The starting design is a 64-residue, three-helix minibinder against a MarR family winged helix-turn-helix transcriptional regulator from Pseudomonadota.

Target: MHELFRLDGSGDQALESGPGASMTTAGAKPGKNQPSDADPMPLDVSMGYLIRRTFRALTDVLEDKLAEHKLSSSMWYFLRLLWEQDGKTQKELSHELGLTQPTTVAAMDNLERRGLIQRKRNVEDRRKINIYLTPAGKALKEEIQPFALQVNEIALRDLTRAEVETLRKLLQSINISVQRYWTDKP

Starting binder: MSLAELEKAYKDLQKQFEEWLKKTKENGEEIDEKVFDYYFFRLQDIADRIKFKFGKEALEELLA

Binder helix 2 lies across the target, with Phe36 and Phe40 on a patch formed by target Ser74, Met75, Tyr77, Phe78, Leu99 and Ala107. Helix 1 runs beside target Thr100 and Thr103, and helix 3 meets target Gly98 and Leu99. Every structure and binding effect here is a computational prediction, not a measurement. Swaps are always in the binder, and the partners they touch are the target's.

## Round 1

We begin with p.Glu18Gln + p.Phe36Tyr + p.Ala64Asp. Glu18 rests on Pro102, Phe36 on Ser74, Met75, Ala106 and Ala107, and terminal Ala64 has no steady partner. The prediction is a better binder, and this becomes the parent sequence.

Tyr36 keeps most of the packing, reaches Phe78 and hydrogen-bonds to the Thr103 backbone. Asp64 hydrogen-bonds to His95, while Gln18 only grazes the target. Either new bond could help, though the swaps share the credit.

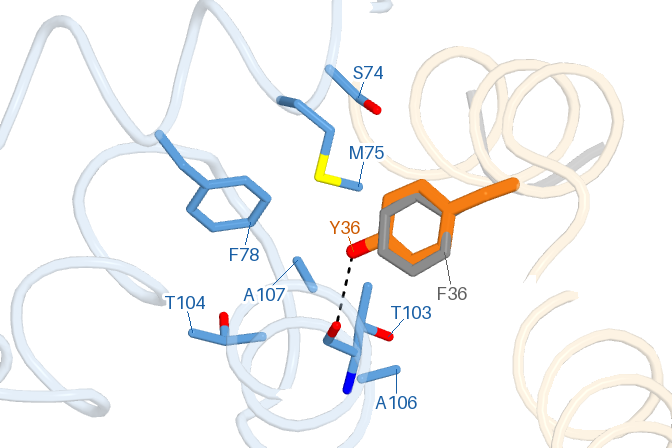
Close-up of p.Phe36Tyr near target Met75, Phe78 and Thr103, with the old side chain gray, the new one orange and target residues blue. Only one of the repeated predictions is pictured each time, with dashes for its possible hydrogen bonds; the text counts only contacts that most of the models share.

## Round 2

Next comes p.Glu33Arg + p.Glu60Pro. Glu33, on helix 2, hydrogen-bonds to Asn110 and forms a salt bridge with Arg114; Glu60, in helix 3, brushes His95. With these introduced, predicted affinity falls sharply.

No reliable pose emerges. Arginine would face a like charge at Arg114, and proline could disrupt helix 3.

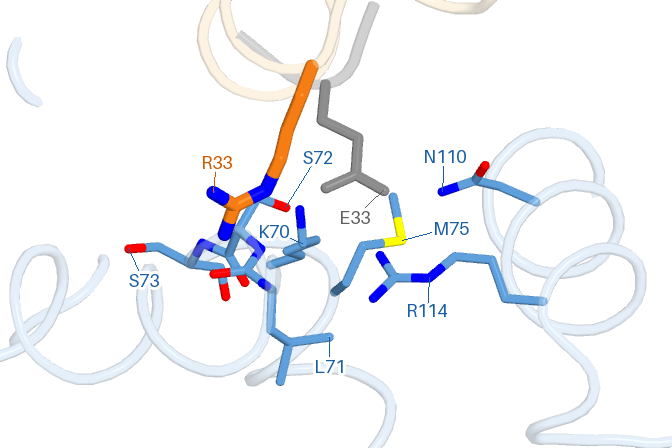
p.Glu33Arg laid onto the parent's pose, near target Ser72, Asn110 and Arg114.

## Round 3

In p.Lys53His + p.Asp64Met, Lys53 starts out against Trp182 and Asp64 bonded to His95. Versus the parent sequence, the variant is predicted to bind worse.

The pose moves. His53 still meets Trp182, but Met64 finds no partner, so the lost hydrogen bond is the likelier cause.

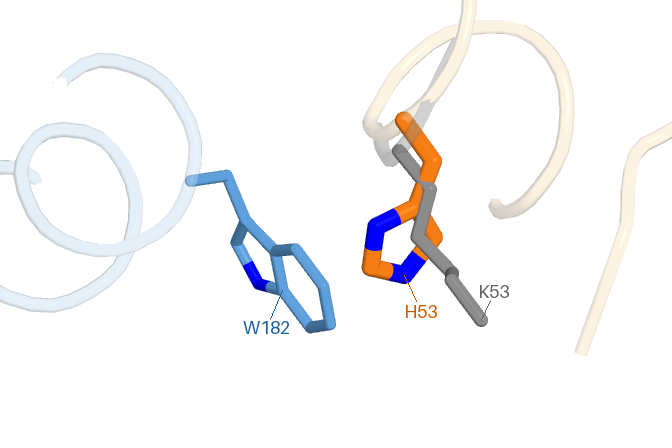
p.Lys53His beside target Trp182.

## Round 4

With p.Gln18Arg + p.Ile31Val + p.Phe40Gly, we alter a marginal contact, a loop residue on Ala106, and the ring covering Ser74, Tyr77, Phe78, Leu97 and Leu99. These swaps are expected to make the binder far less potent.

The binder cannot be placed confidently. I suspect Gly40, which empties a hydrophobic site and favors helix poorly.

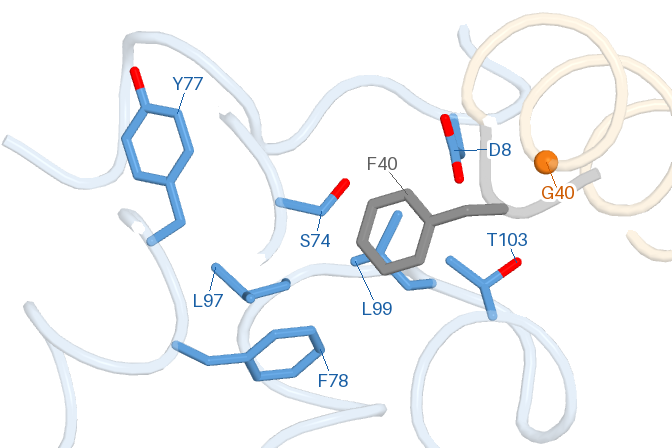
p.Phe40Gly among target Tyr77, Phe78, Leu97 and Leu99.

## Round 5

Now take p.Tyr36Glu + p.Asp37Asn + p.Arg49Tyr. Tyr36 sits against Met75 and Phe78, Asp37 hydrogen-bonds along Ser72 to Ser74, and Arg49 has no steady contact. The predicted result is a much worse binder.

There is no trustworthy pose. Glu36 would put charge on a largely nonpolar patch, and Asn37 would probably accept the serines' hydrogen bonds less well.

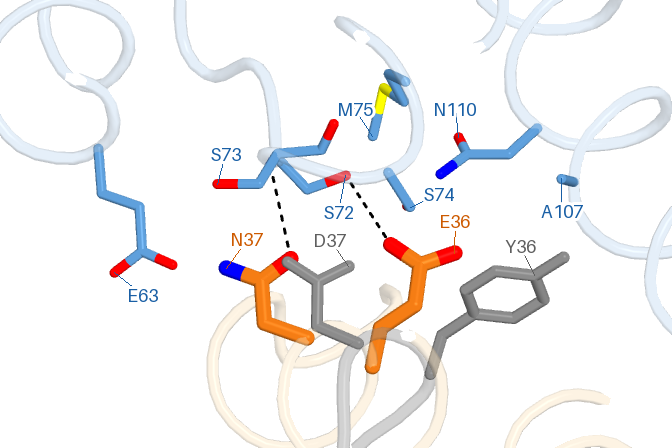
p.Tyr36Glu + p.Asp37Asn near target Ser72, Ser73, Ser74 and Met75.

## Round 6

The pair p.Glu33Asp + p.Lys53Gln changes the partners of Arg114 and Trp182. With both introduced, computed affinity holds about steady, and the parent sequence stays.

Asp33 keeps the salt bridge and the Asn110 bond, and Gln53 still lies on Trp182. Charge seems to matter more than length at position 33.

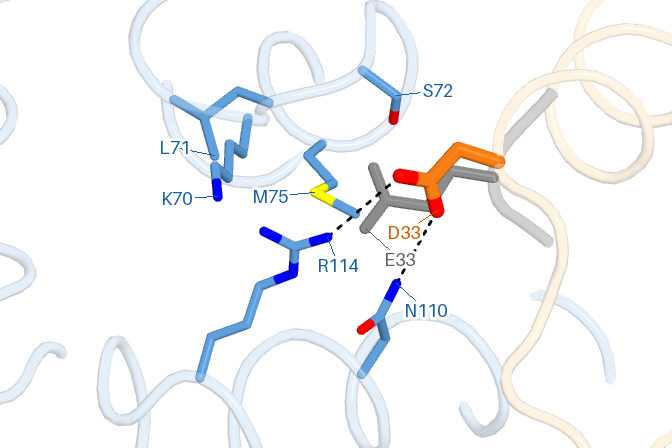
p.Glu33Asp near target Ser72, Asn110 and Arg114.

## Round 7

In p.Gln14Arg + p.Phe40Leu + p.Phe41Leu, Gln14 is the helix 1 residue bonded to Thr100 and Thr103, Phe40 fills the central patch, and Phe41 rests on Ser73 and Tyr77. Against the parent sequence, this is modelled to bind far worse.

The binder shifts, Arg14 and Leu41 lose steady contact, and Leu40 touches only Ala107. Hydrophobicity alone may not replace the rings, though losing the threonine bonds could matter as much.

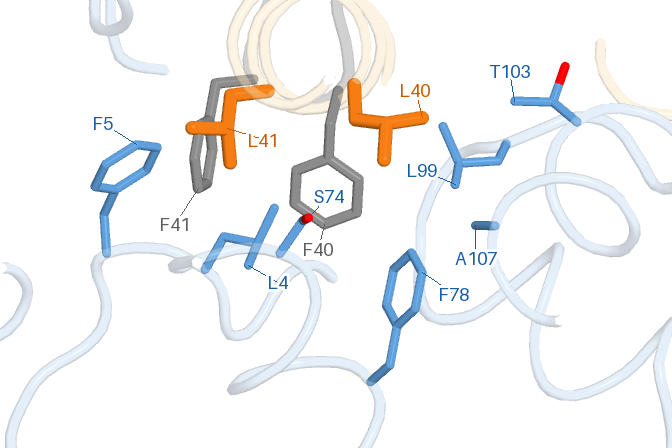
p.Phe40Leu + p.Phe41Leu near target Ser74, Phe78 and Ala107.

## Round 8

Here p.Met1Gln + p.Asp37Glu changes the free N-terminus and the acid bonded to target Ser72 through Ser74. The prediction is a less potent binder.

Glu37 keeps those bonds, but the pose shifts and binder residues 30, 31 and 33 each lose a contact. Since Gln1 touches nothing steadily, the extra methylene probably nudges the binder out of register.

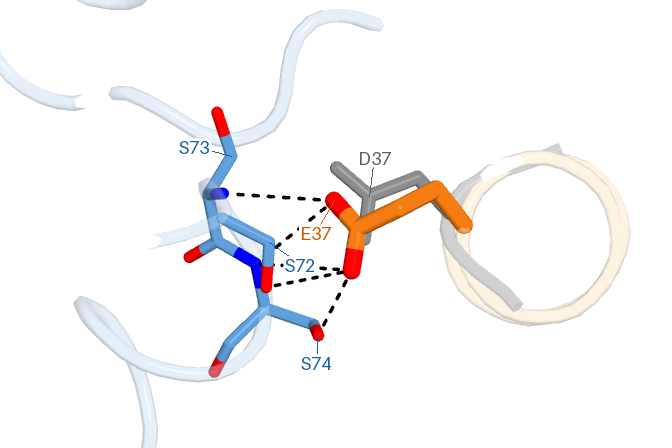
p.Asp37Glu beside target Ser72, Ser73 and Ser74.

## Round 9

Next is p.Phe41Trp + p.Leu59Ile + p.Leu63Ile. Phe41 lies on Ser73 and Tyr77, Leu59 grazes Gly98, and Leu63 covers His95 and Gly98 to Thr100. Essentially no change in binding is predicted, so none is kept.

The pose adjusts, with Trp41 adding a Ser73 hydrogen bond and reaching target Met1 and Leu4. Both isoleucines preserve the old contacts. More contact need not mean a better prediction.

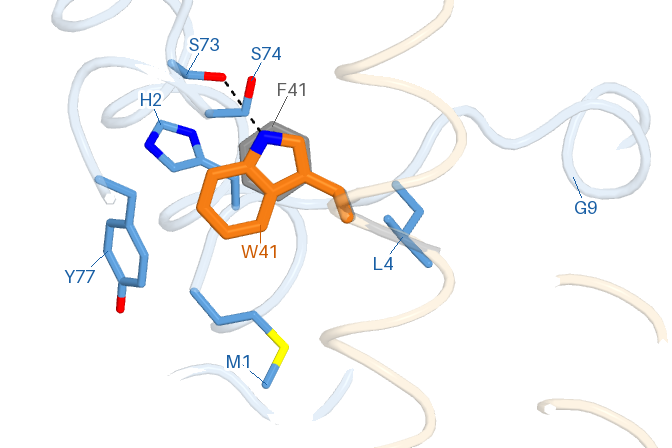
p.Phe41Trp near target Met1, Leu4, Ser73 and Tyr77.

## Round 10

With p.Phe41Met + p.Leu63Ser, we revisit the ring on Tyr77 and the leucine on the Gly98 loop. Predicted affinity falls.

Met41 retains its partners and adds Gln13, whereas Ser63 scarcely reaches His95, and binder Gln14 lets go of Thr100. Lost nonpolar bulk at position 63 is the plausible explanation.

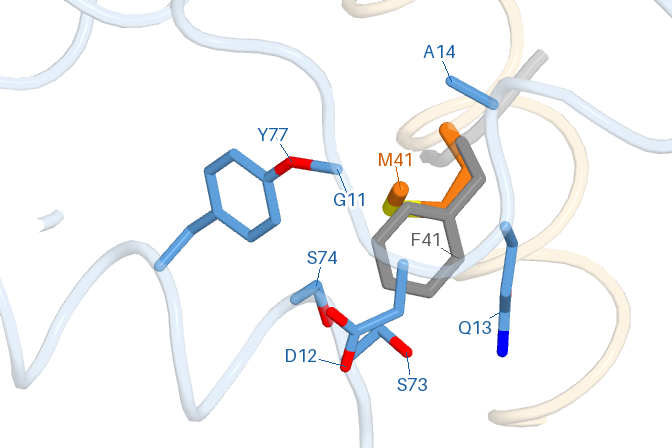
p.Phe41Met near target Gln13, Ser73 and Tyr77.

## Round 11

In p.Arg42Asn + p.Phe52His, both on helix 2, Arg42 has no steady partner and Phe52 lies against Val178, Gln179 and Trp182. Compared with the parent sequence, this is predicted to bind worse.

His52 holds only a backbone hydrogen bond with Gln179, and Asn42 remains free. Lost packing might contribute, but asparagine is also a weak helix former, so the cause is unresolved.

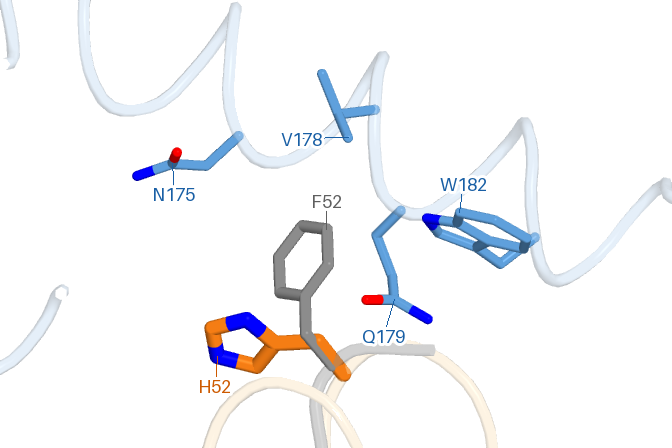
p.Phe52His near target Val178, Gln179 and Trp182.

## Round 12

The swaps p.Arg42Lys + p.Glu60Asp replace a free side chain and one that skims His95. They should leave predicted potency about equal, and neither is retained.

Asp60 gains a hydrogen bond to His95, while binder Asp37 loses one to Ser72; the two may cancel. Lys42 stays out of contact.

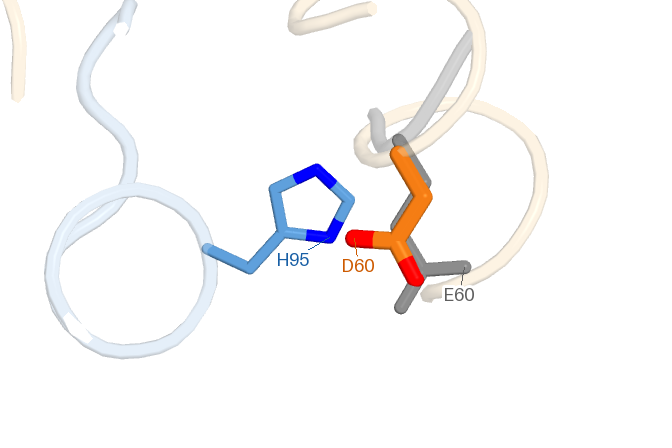
p.Glu60Asp beside target His95.

## Round 13

Now comes p.Glu30Gln + p.Leu59Gln + p.Glu60Asp. Loop residue Glu30 leans on Arg113, while Leu59 and Glu60 lightly touch Gly98 and His95. Predicted binding is about unchanged, and the parent sequence stands.

Gln30 stays on Arg113, Asp60 settles against His95, and Gln59 remains marginal. These peripheral positions appear permissive.

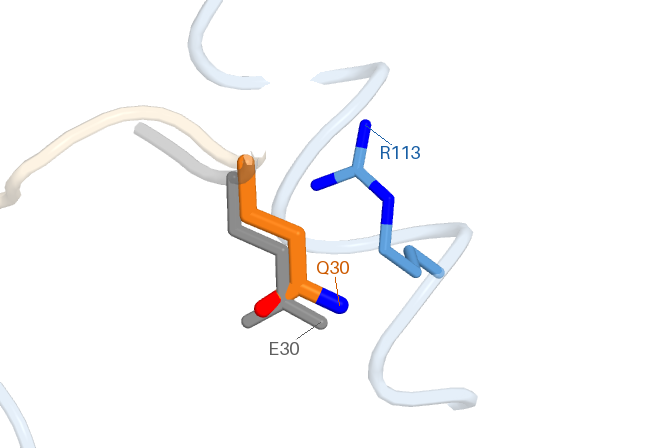
p.Glu30Gln beside target Arg113.

## Round 14

In p.Leu21Asp + p.Gln44Arg, Leu21 on helix 1 contacts Ala106, and Gln44 on helix 2 lies against Leu97 and bonds to its backbone. With these introduced, predicted affinity rises, giving a new parent sequence.

Arg44 keeps that bond and extends its packing to Tyr77 and Leu99, as its long aliphatic stem allows. Asp21 hardly touches Ala106, but salt bridges appear from binder Lys25 to Asp109 and binder Glu30 to Arg113. Arg44 looks the more direct contributor, though it is never tested alone.

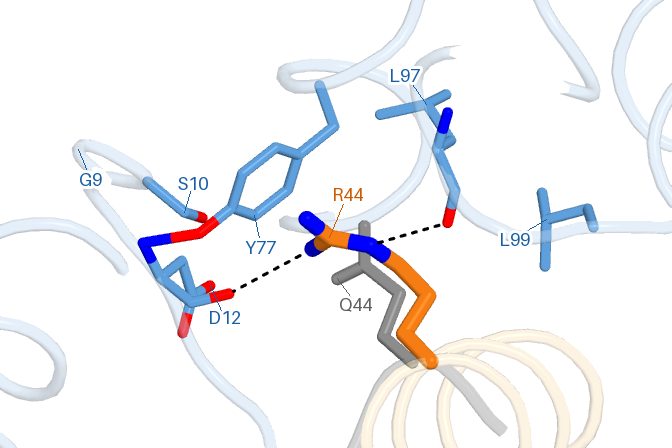
p.Gln44Arg among target Tyr77, Leu97 and Leu99.

## Round 15

With p.Tyr36Arg + p.Phe41His + p.Leu63Lys, we change the residues lying on Met75 and Phe78, on Tyr77, and on the Gly98 loop. Versus the new parent sequence, the variant is computed to bind far worse.

No dependable pose is found. Putting positive charges into two packing sites is probably costly.

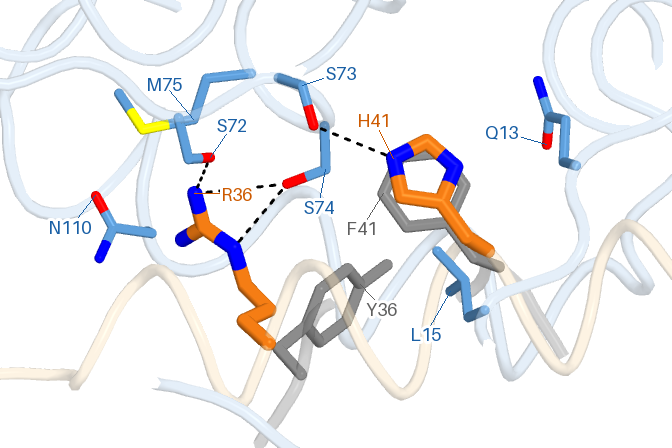
p.Tyr36Arg + p.Phe41His near target Ser73, Ser74 and Met75.

## Round 16

The set p.Tyr36Ala + p.Phe40Pro + p.Phe52Met replaces both central rings and the one on Trp182. It is predicted to leave the binder much less potent.

The model settles on no convincing arrangement. Alanine and proline would strip the central packing, and proline may also kink helix 2.

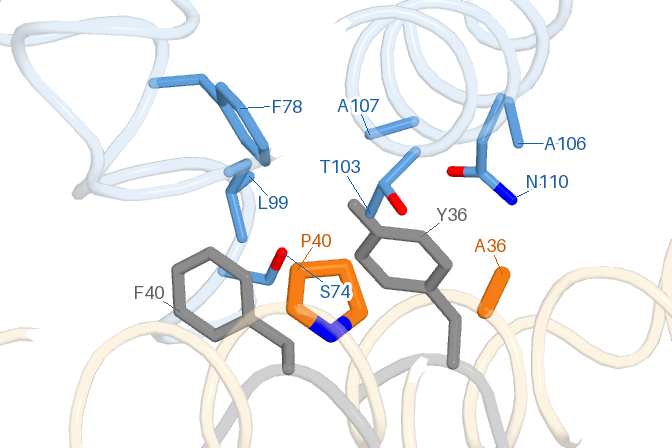
p.Tyr36Ala + p.Phe40Pro near target Ser74, Phe78 and Leu99.

## Round 17

In p.Phe17Gln + p.Asp45Glu + p.Leu63Phe, Phe17 on helix 1 rests on Thr103, Asp45 has no steady partner, and Leu63 touches His95, Gly98 and Leu99. The prediction is a far worse binder.

Gln17 hydrogen-bonds to Thr103, Glu45 stays free, and Phe63 trades His95 for Thr100. The pose shifts, breaking the bonds from binder Gln14 to Thr103 and binder Asp64 to His95. Phe63 may be too bulky, or Phe17 may have been bracing the fold.

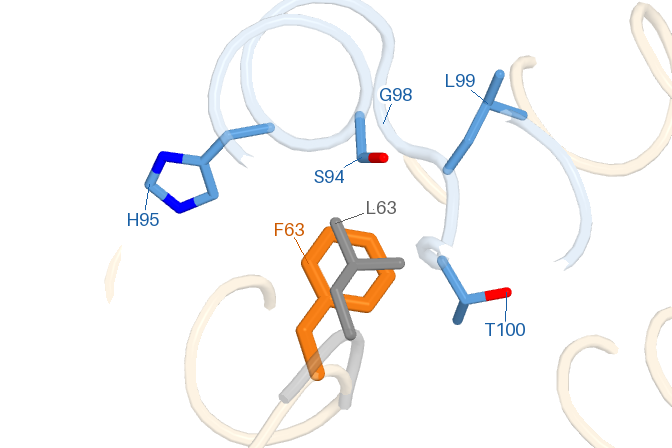
p.Leu63Phe near target His95, Gly98, Leu99 and Thr100.

## Round 18

Here p.Glu30Lys + p.Phe52Asn changes the acid paired with Arg113 and the ring on Val178, Gln179 and Trp182. Predicted affinity holds roughly level, and the parent sequence is kept.

Lys30 now sits near a like charge and Asn52 only brushes Trp182, so the contacts do not explain this tolerance. Both sites seem dispensable, which argues against blaming lost packing in round 11.

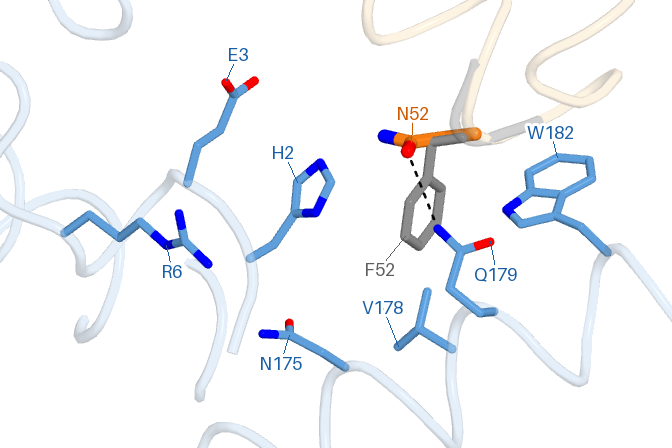
p.Phe52Asn near target Val178, Gln179 and Trp182.

## What the target wants

The best design comes from round 14 and carries p.Glu18Gln + p.Leu21Asp + p.Phe36Tyr + p.Gln44Arg + p.Ala64Asp. It is predicted to bind far better than the start, with a confidently modelled interface.

Final binder: MSLAELEKAYKDLQKQFQEWDKKTKENGEEIDEKVYDYYFFRLRDIADRIKFKFGKEALEELLD

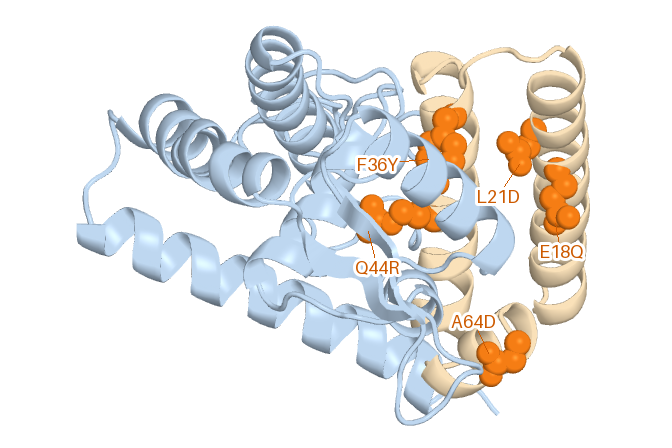
The whole final complex, target pale blue and binder pale orange, with side chains that differ from the start as orange spheres.

Bearing in mind that every swap came with others, the predictions favor an aromatic center on binder helix 2: Tyr36 against target Met75, Phe78 and Thr103, and Phe40 against target Tyr77, Phe78 and Leu99. Beside these they favor Phe or Trp at 41, a short aspartate at 37 for the target's serines, either acid at 33 for target Arg114, and Arg44 reaching the Leu97 backbone.

On the flanks, they favor keeping binder Gln14 and Phe17 by the target's threonines, Leu or Ile at 63 on its Gly98 loop, and Asp64 by its His95. Binder positions 30, 52, 53, 59 and 60 tolerate at least some substitutions. They disfavor charged or small side chains at 36, anything smaller than phenylalanine at 40, a positive charge at 33, a polar or oversized residue at 63, and proline or glycine within the helices.